The target is a DUF551 domain-containing protein from Elizabethkingia.

Target sequence: MKRLEQLYTEMKSEIPFVVNEELKPYILELAQIYAREVAKASLERAKKELVKSCKDVLPTTYRTGIWDGKNSDVVIAISKSGKYHVAFFNDGFMDGEKFECWYDENEYLIEEEITHWMELDYFKESITNESNITLL

Starting nanobody, numbered sequentially along the chain: EVQLVESGGGLVQPGGSLRLSCAASGYSISYLSMGWYRQAPGKGREFVAAITRSGITEYADSVKGRFTISRDNSKNTVYLQMNSLRAEDTAVYYCAAKAGTTRPRKYWGQGTQVTVSS

Folding the sequences together gives this model.
Amino acid sequence: MKRLEQLYTEMKSEIPFVVNEELKPYILELAQIYAREVAKASLERAKKELVKSCKDVLPTTYRTGIWDGKNSDVVIAISKSGKYHVAFFNDGFMDGEKFECWYDENEYLIEEEITHWMELDYFKESITNESNITLL
Amino acid sequence: EVQLVESGGGLVQPGGSLRLSCAASGYSISYLSMGWYRQAPGKGREFVAAITRSGITEYADSVKGRFTISRDNSKNTVYLQMNSLRAEDTAVYYCAAKAGTTRPRKYWGQGTQVTVSS
Repeated sequence: MKRLEQLYTEMKSEIPFVVNEELKPYILELAQIYAREVAKASLERAKKELVKSCKDVLPTTYRTGIWDGKNSDVVIAISKSGKYHVAFFNDGFMDGEKFECWYDENEYLIEEEITHWMELDYFKESITNESNITLL
Repeated sequence: EVQLVESGGGLVQPGGSLRLSCAASGYSISYLSMGWYRQAPGKGREFVAAITRSGITEYADSVKGRFTISRDNSKNTVYLQMNSLRAEDTAVYYCAAKAGTTRPRKYWGQGTQVTVSS
């Protein structure tokens, strides 16, 4: 509140009109409501950057062998039911057919639909350089 | 449930030959893409050769012209004929299978040791 009081005083000194002091508590309360709304929106945006939707973006994949297609680094995959998996994303072609699927760290296929994922390490360079243009 | 059992490994001199076999059970290999991988001590697993369900083959550059993958669906078995063996071919050789095309399920054998030494 002390910083908000200081801003109120500074604003008052720069405007050409006299502010009714009976309005001060309402003006400060409105400013606090707005500040909380901005903070909440910023937090929600940060959460969306951490937990990614498969509809928007999939983990970056790299070729690891001739036959295997391309694999991502290990991430946390989140299934439709809300279960968490330590997993990697795999894309490629099998007999001319494109495939996209998820494997756990033991290379067992994850049968449930994966809807969201997050970086195992937020600062992991292999994940950040192309898909993380809007670093916070 | 696919189970894979490799055999035919052993000790051989440089320039020699070995034939590896991978016997599958629990599923017909006619529905599987089959492959061979190898792992030398202190190194990662390395692709060697693969054969699709339709019979298309692929080889790592290091083995092209020396190794031949083949399949015998009637015996439910995949082979790796290894000729002109070199010391750098020394590794544990693993049979692998992939079931399905859009969501491939992977299976691995236990491995068979190949040692190329004079």

All structures and effects on binding described here are computed predictions, not measurements.

What does G35A do in CDR1 of the starting nanobody, which has no reliable modelled pose and so no contacts to assign to G35?

Prediction: Binding is much stronger, and this candidate becomes the template for further substitutions. A35 packs against the target's W67. The added methyl group probably gives the indole ring a nonpolar surface to rest on, which glycine cannot supply.

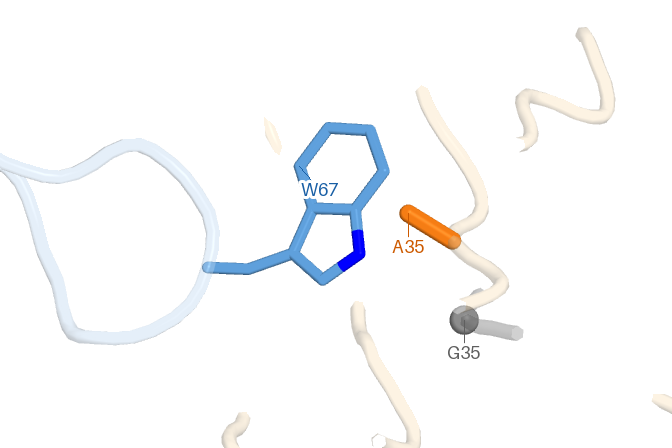
G35A beside the target's W67, with the old side chain in gray, the new one in orange and target residues in blue. Only one of the repeated predictions is pictured each time, with dashes for its possible hydrogen bonds; the text follows the consensus of the predictions, so the two can differ.

In CDR3, R105 lies against the target's L109 and forms a salt bridge with its E111. How does R105L fare?

Prediction: The substitution is strongly deleterious and is dropped. The nanobody no longer settles into a credible pose. Leucine could suit a hydrophobic neighbor like L109, but it cannot pair with E111, which suggests that the charge matters.

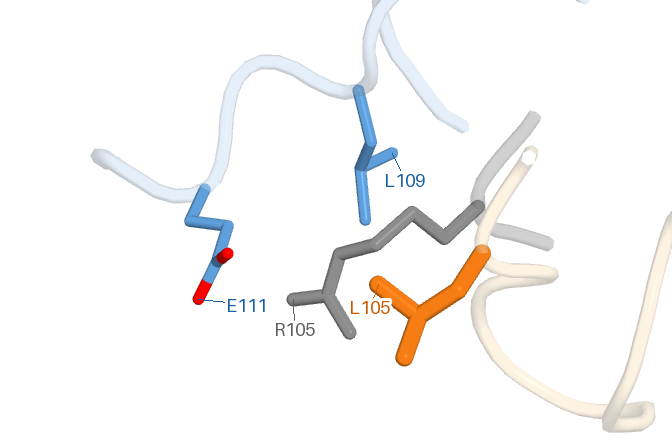
R105L with the target's L109 and E111.

What if the same arginine, with its contacts to the target's L109 and E111, is changed by R105N?

Prediction: This candidate also binds far more weakly than the template, and its placement is uncertain. Asparagine can donate hydrogen bonds, but it is short and uncharged, so polarity alone seems insufficient.

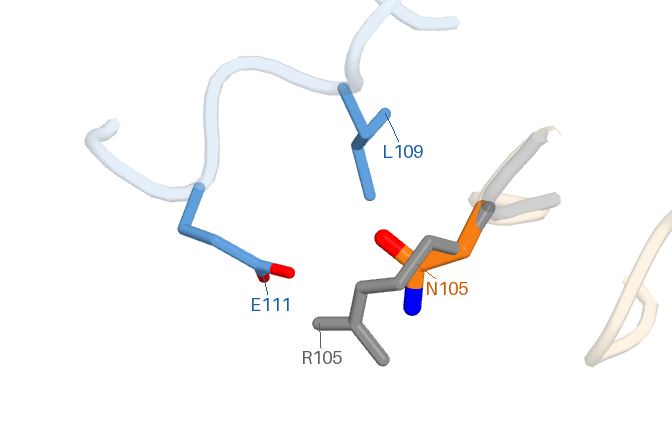
R105N with the target's L109 and E111.

The nanobody's R103 touches the target's C101 and E111, hydrogen-bonds to the backbone of I110 and E111, and makes a salt bridge with E111. What follows from R103V?

Prediction: Binding is weaker, so arginine stays. V103 touches only the target's L109, and the neighboring nanobody residue T102 loses its backbone hydrogen bond with the target's E100. A short, branched side chain probably lacks the reach and charge that suit this acidic patch.

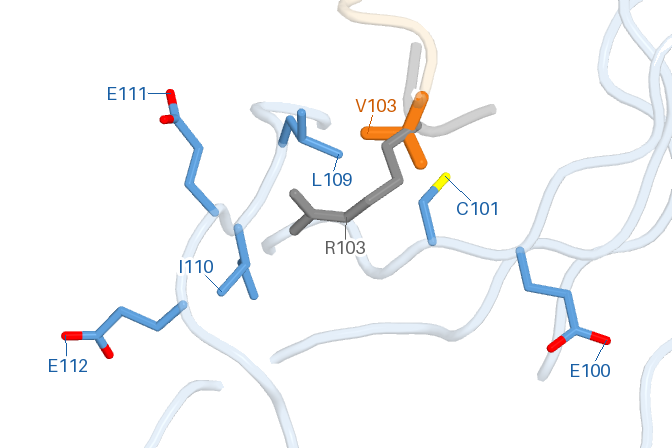
R103V among the target's E100, C101 and L109 to E112.

A97 in CDR3 only grazes the target's W67. What is the effect of A97K?

Prediction: It severely impairs binding, leaving no dependable pose, and is discarded. So slight a contact does not explain the loss. Lysine may simply be too large for this spot at the base of the loop.

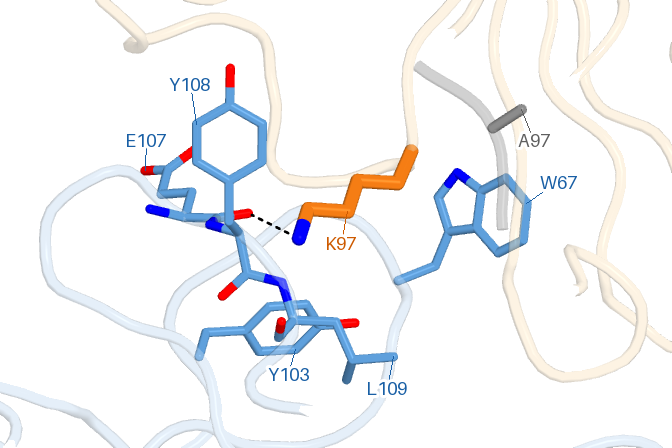
A97K near the target's W67, Y103 and E107 to L109.

The nanobody's K106 rests on the target's Y103 and pairs with its E107 in a salt bridge. How does K106M compare?

Prediction: Binding is much weaker, with no well-defined pose, and the template keeps lysine. Methionine offers a similarly long, flexible chain without the charge, so the attraction to E107 is the likely missing piece.

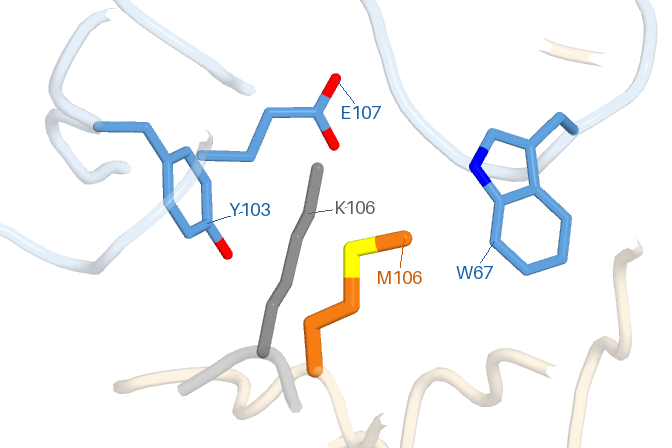
K106M with the target's W67, Y103 and E107.

What does R105K do to the nanobody position that meets the target's L109 and E111?

Prediction: The candidate binds more weakly and is set aside, though the loss is smaller than with leucine or asparagine. K105 keeps both the packing and the salt bridge, and the nanobody's S33 gains contact with the target's W67. Positive charge appears to preserve the pose. The contacts do not show why arginine is preferred, but its broader guanidinium group may engage E111 better.

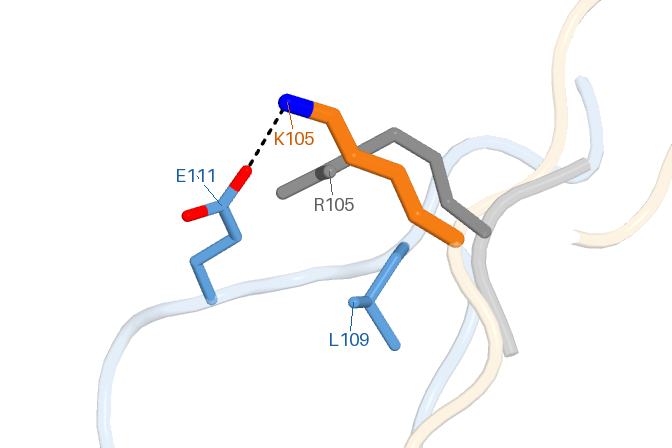
R105K with the target's L109 and E111.

A96, at the start of CDR3, sits against the target's W67. What comes of A96E?

Prediction: The effect is highly deleterious, and the candidate, which cannot be placed with confidence, goes no further. Glutamate would put a negative charge beside an aromatic ring and near the target's acidic D68 and E107, probably a poor match on both counts.

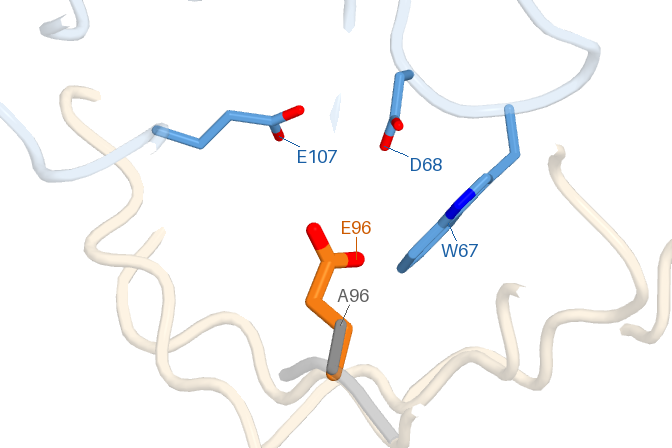
A96E near the target's W67, D68 and E107.

In CDR2, S54 hydrogen-bonds to the target's D95. How does the nanobody respond to S54Y?

Prediction: Binding is impaired, so serine remains. Y54 only brushes D95. The nanobody's S33 gains packing with the target's W67, while its T101 loses packing with the target's E97. Tyrosine also has a hydroxyl, but likely holds it too far from the backbone to take over serine's bond.

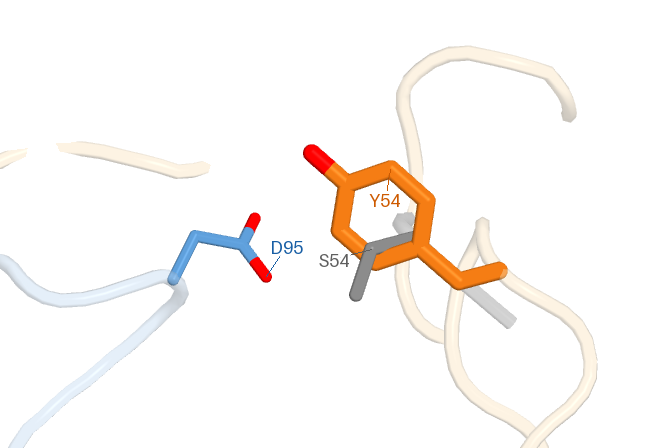
S54Y with the target's D95.

The template's A35 packs against the target's W67. What happens with A35I?

Prediction: This candidate binds more weakly, and alanine is retained. I35 still meets W67, but the nanobody's S33 and K98 lose their hydrogen bonds to that residue, and Y37 loses its packing against it. New contacts from the nanobody's K98 to the target's F99, and from its W108 to the target's Y108, do not compensate. Isoleucine seems to crowd the tryptophan, with alanine a better fit than either a larger side chain or none.

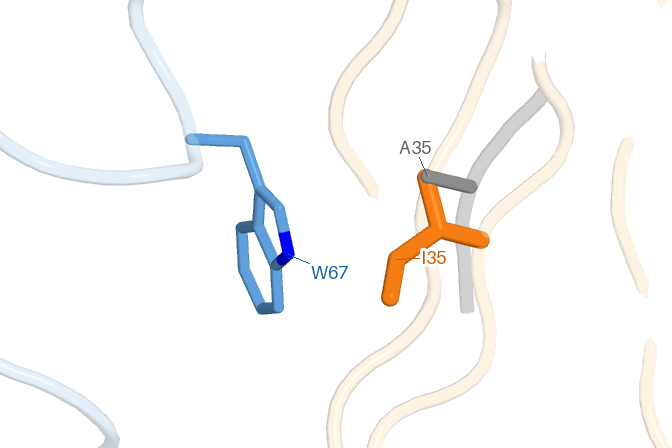
A35I with the target's W67.

The nanobody's K98 hydrogen-bonds to the backbone of the target's W67 and lies along W67 and M94. What is the result of K98Q?

Prediction: Binding is far weaker, no convincing pose remains, and the substitution is rejected. Glutamine is shorter and neutral, so it probably cannot both line these nonpolar side chains and bond to the backbone as lysine does.

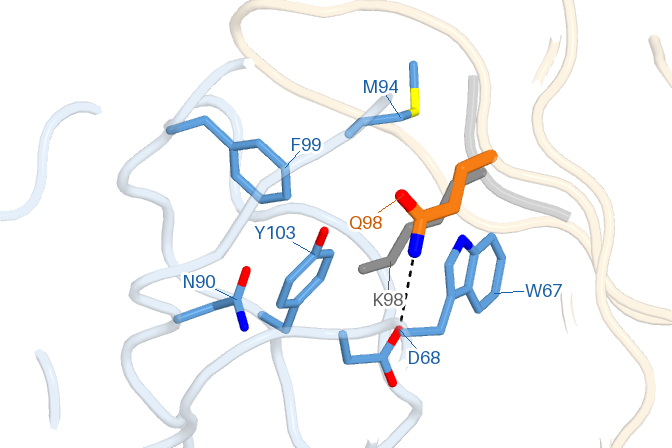
K98Q among the target's W67, D68, N90, M94, F99 and Y103.

How does R103H fare in place of the arginine that reaches the target's C101, I110 and E111?

Prediction: It is deleterious, and the template is unchanged. H103 packs with the target's C101 and L109 and hydrogen-bonds to the backbone of E100, but the links to I110 and E111 are gone. Like valine, histidine is shorter than arginine and is mostly uncharged, which may explain their shared outcome.

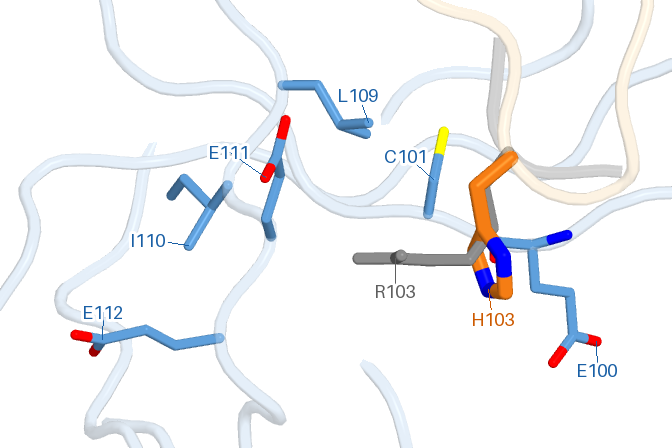
R103H among the target's E100, C101 and L109 to E112.

P104 in CDR3 packs against the target's F99, and its backbone hydrogen-bonds to the target's Y103. What does P104M change?

Prediction: The candidate binds more weakly, so proline is kept. M104 preserves both contacts and adds the target's M94, but the nanobody's R103 loses its packing with the target's C101. Proline's rigidity may hold the loop in a shape that is worth more than the extra hydrophobic contact.

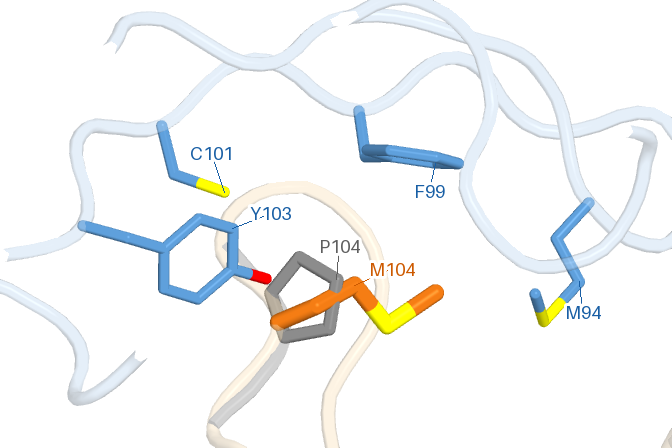
P104M with the target's M94, F99, C101 and Y103.

What does A96I do where the nanobody's alanine touches the target's W67?

Prediction: It improves binding and joins G35A in the template. I96 still packs against W67, while the nanobody's R53 gives up a salt bridge with the target's D95. A larger nonpolar side chain probably covers the indole more fully, without the charge that glutamate brought.

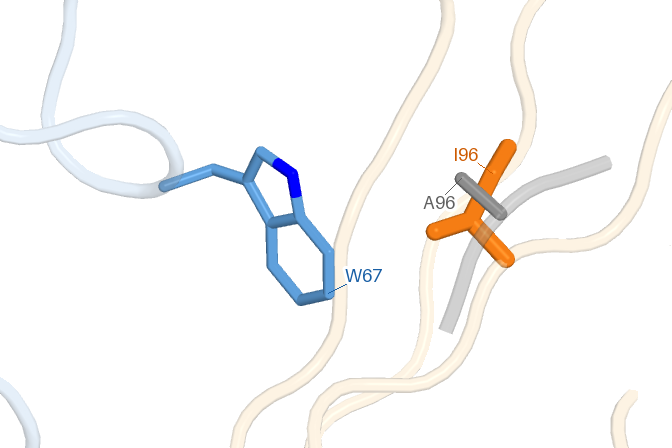
A96I with the target's W67.

In this template, R103 lies against the target's C101 and L109, bonds to the backbone of I110 and E111, and forms a salt bridge with E111. How does R103K compare?

Prediction: The substitution is neutral and is not carried forward. K103 keeps the packing but makes neither the hydrogen bonds nor the salt bridge, so those seem dispensable. Set beside valine and histidine, this suggests that a long, positive side chain matters more than any particular bond.

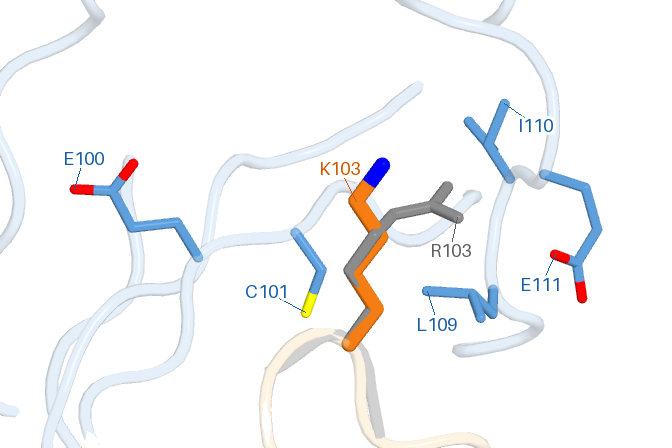
R103K among the target's E100, C101 and L109 to E111.

The nanobody's S54 now hydrogen-bonds to the target's D95 through both backbone and side chain. What is the effect of S54N?

Prediction: Binding is weaker, and serine stays. N54 makes no lasting contact with the target. The nanobody's T52 and R53 also lose hydrogen bonds to D95, although R53 regains its salt bridge. The CDR2 turn appears to cradle the aspartate closely, suiting serine better than asparagine or tyrosine.

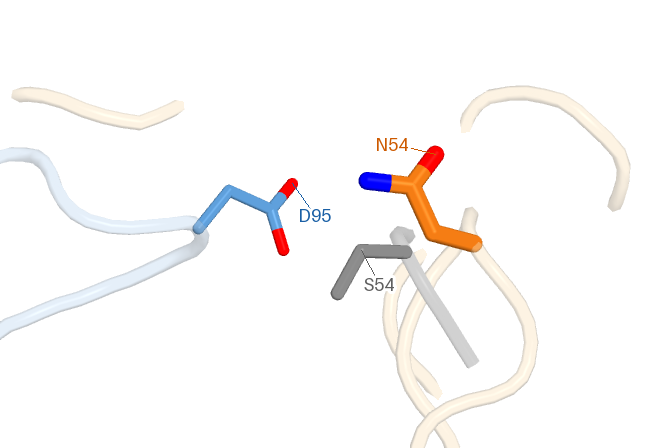
S54N with the target's D95.

M34 in CDR1 has only marginal contact with the target's W67. What follows from M34P?

Prediction: The candidate binds more tightly and becomes the template. P34 itself still hardly meets W67, but the nanobody's S33 gains a backbone hydrogen bond to it. The nanobody's K106 also gains a salt bridge with the target's D68, while Y37 loses its hydrogen bond to D68. The benefit is probably indirect, with proline constraining the backbone beside S33.

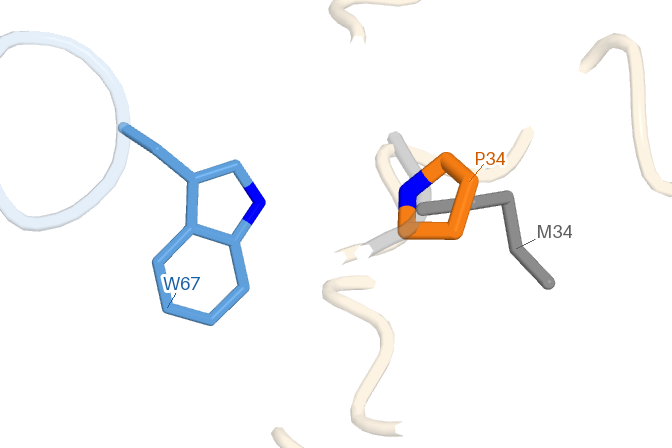
M34P with the target's W67.

With P34 in place, the nanobody's S54 packs against the target's D95 as well as hydrogen-bonding to it. What does S54N do in this setting?

Prediction: It greatly impairs binding and is not adopted. N54 again has no stable contact, and the nanobody's T52 loses its packing with the target's M94 and its hydrogen bond to D95. The nanobody's R53 gains packing and a salt bridge with D95, and Y37 recovers its bond to the target's D68, but these do not make up the loss. Serine's close fit may matter even more in this template.

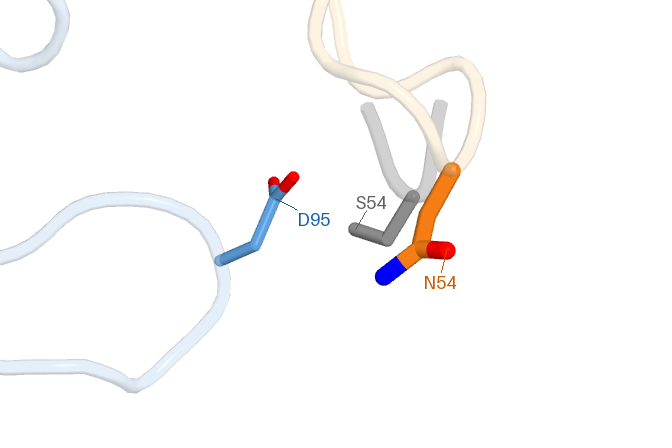
S54N in the template carrying P34, with the target's D95.

The best design carries M34P, G35A and A96I. Its predicted binding is much stronger than that of the starting nanobody, and its modelled interface is moderately confident.

Final sequence: EVQLVESGGGLVQPGGSLRLSCAASGYSISYLSPAWYRQAPGKGREFVAAITRSGITEYADSVKGRFTISRDNSKNTVYLQMNSLRAEDTAVYYCIAKAGTTRPRKYWGQGTQVTVSS

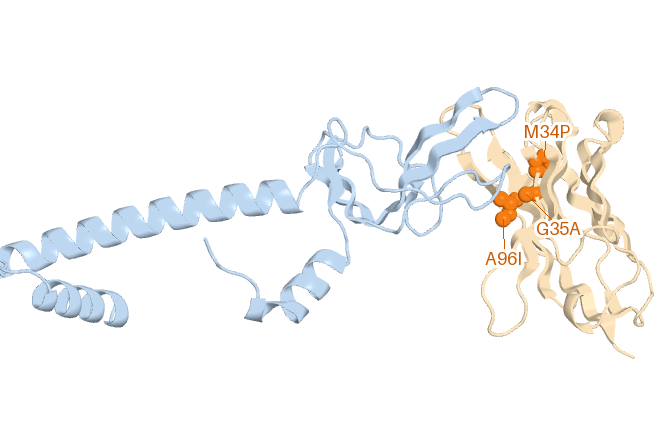
The whole final complex, with the target in pale blue, the nanobody in pale orange and the side chains that differ from the start as orange spheres.

What does this target want from a binder?

Above all, the predictions favor a fitted pocket for the target's W67. The nanobody's A35, Y37, A50, I96 and K98 pack around it, while S33, E58 and K98 supply hydrogen bonds. Position 35 does best with a small nonpolar side chain, 96 with a larger one and 98 with lysine. Proline at 34 seems to support this arrangement.

The target's acidic residues call for complementary partners. Its D95 is held by the nanobody's T52, R53 and S54, with the small hydroxyl side chain preferred at 54. Along the target's stretch from E107 to E111, the predictions favor long, positive side chains in CDR3: arginine or lysine at 103, arginine at 105 and lysine at 106. Proline at 104 suits the contact with the target's F99.

The changes to avoid, by these predictions, are removing the positive charge at nanobody positions 98, 103, 105 or 106, placing an acid at 96 or lysine at 97, replacing P104 with methionine, and adding bulk at 35 or 54.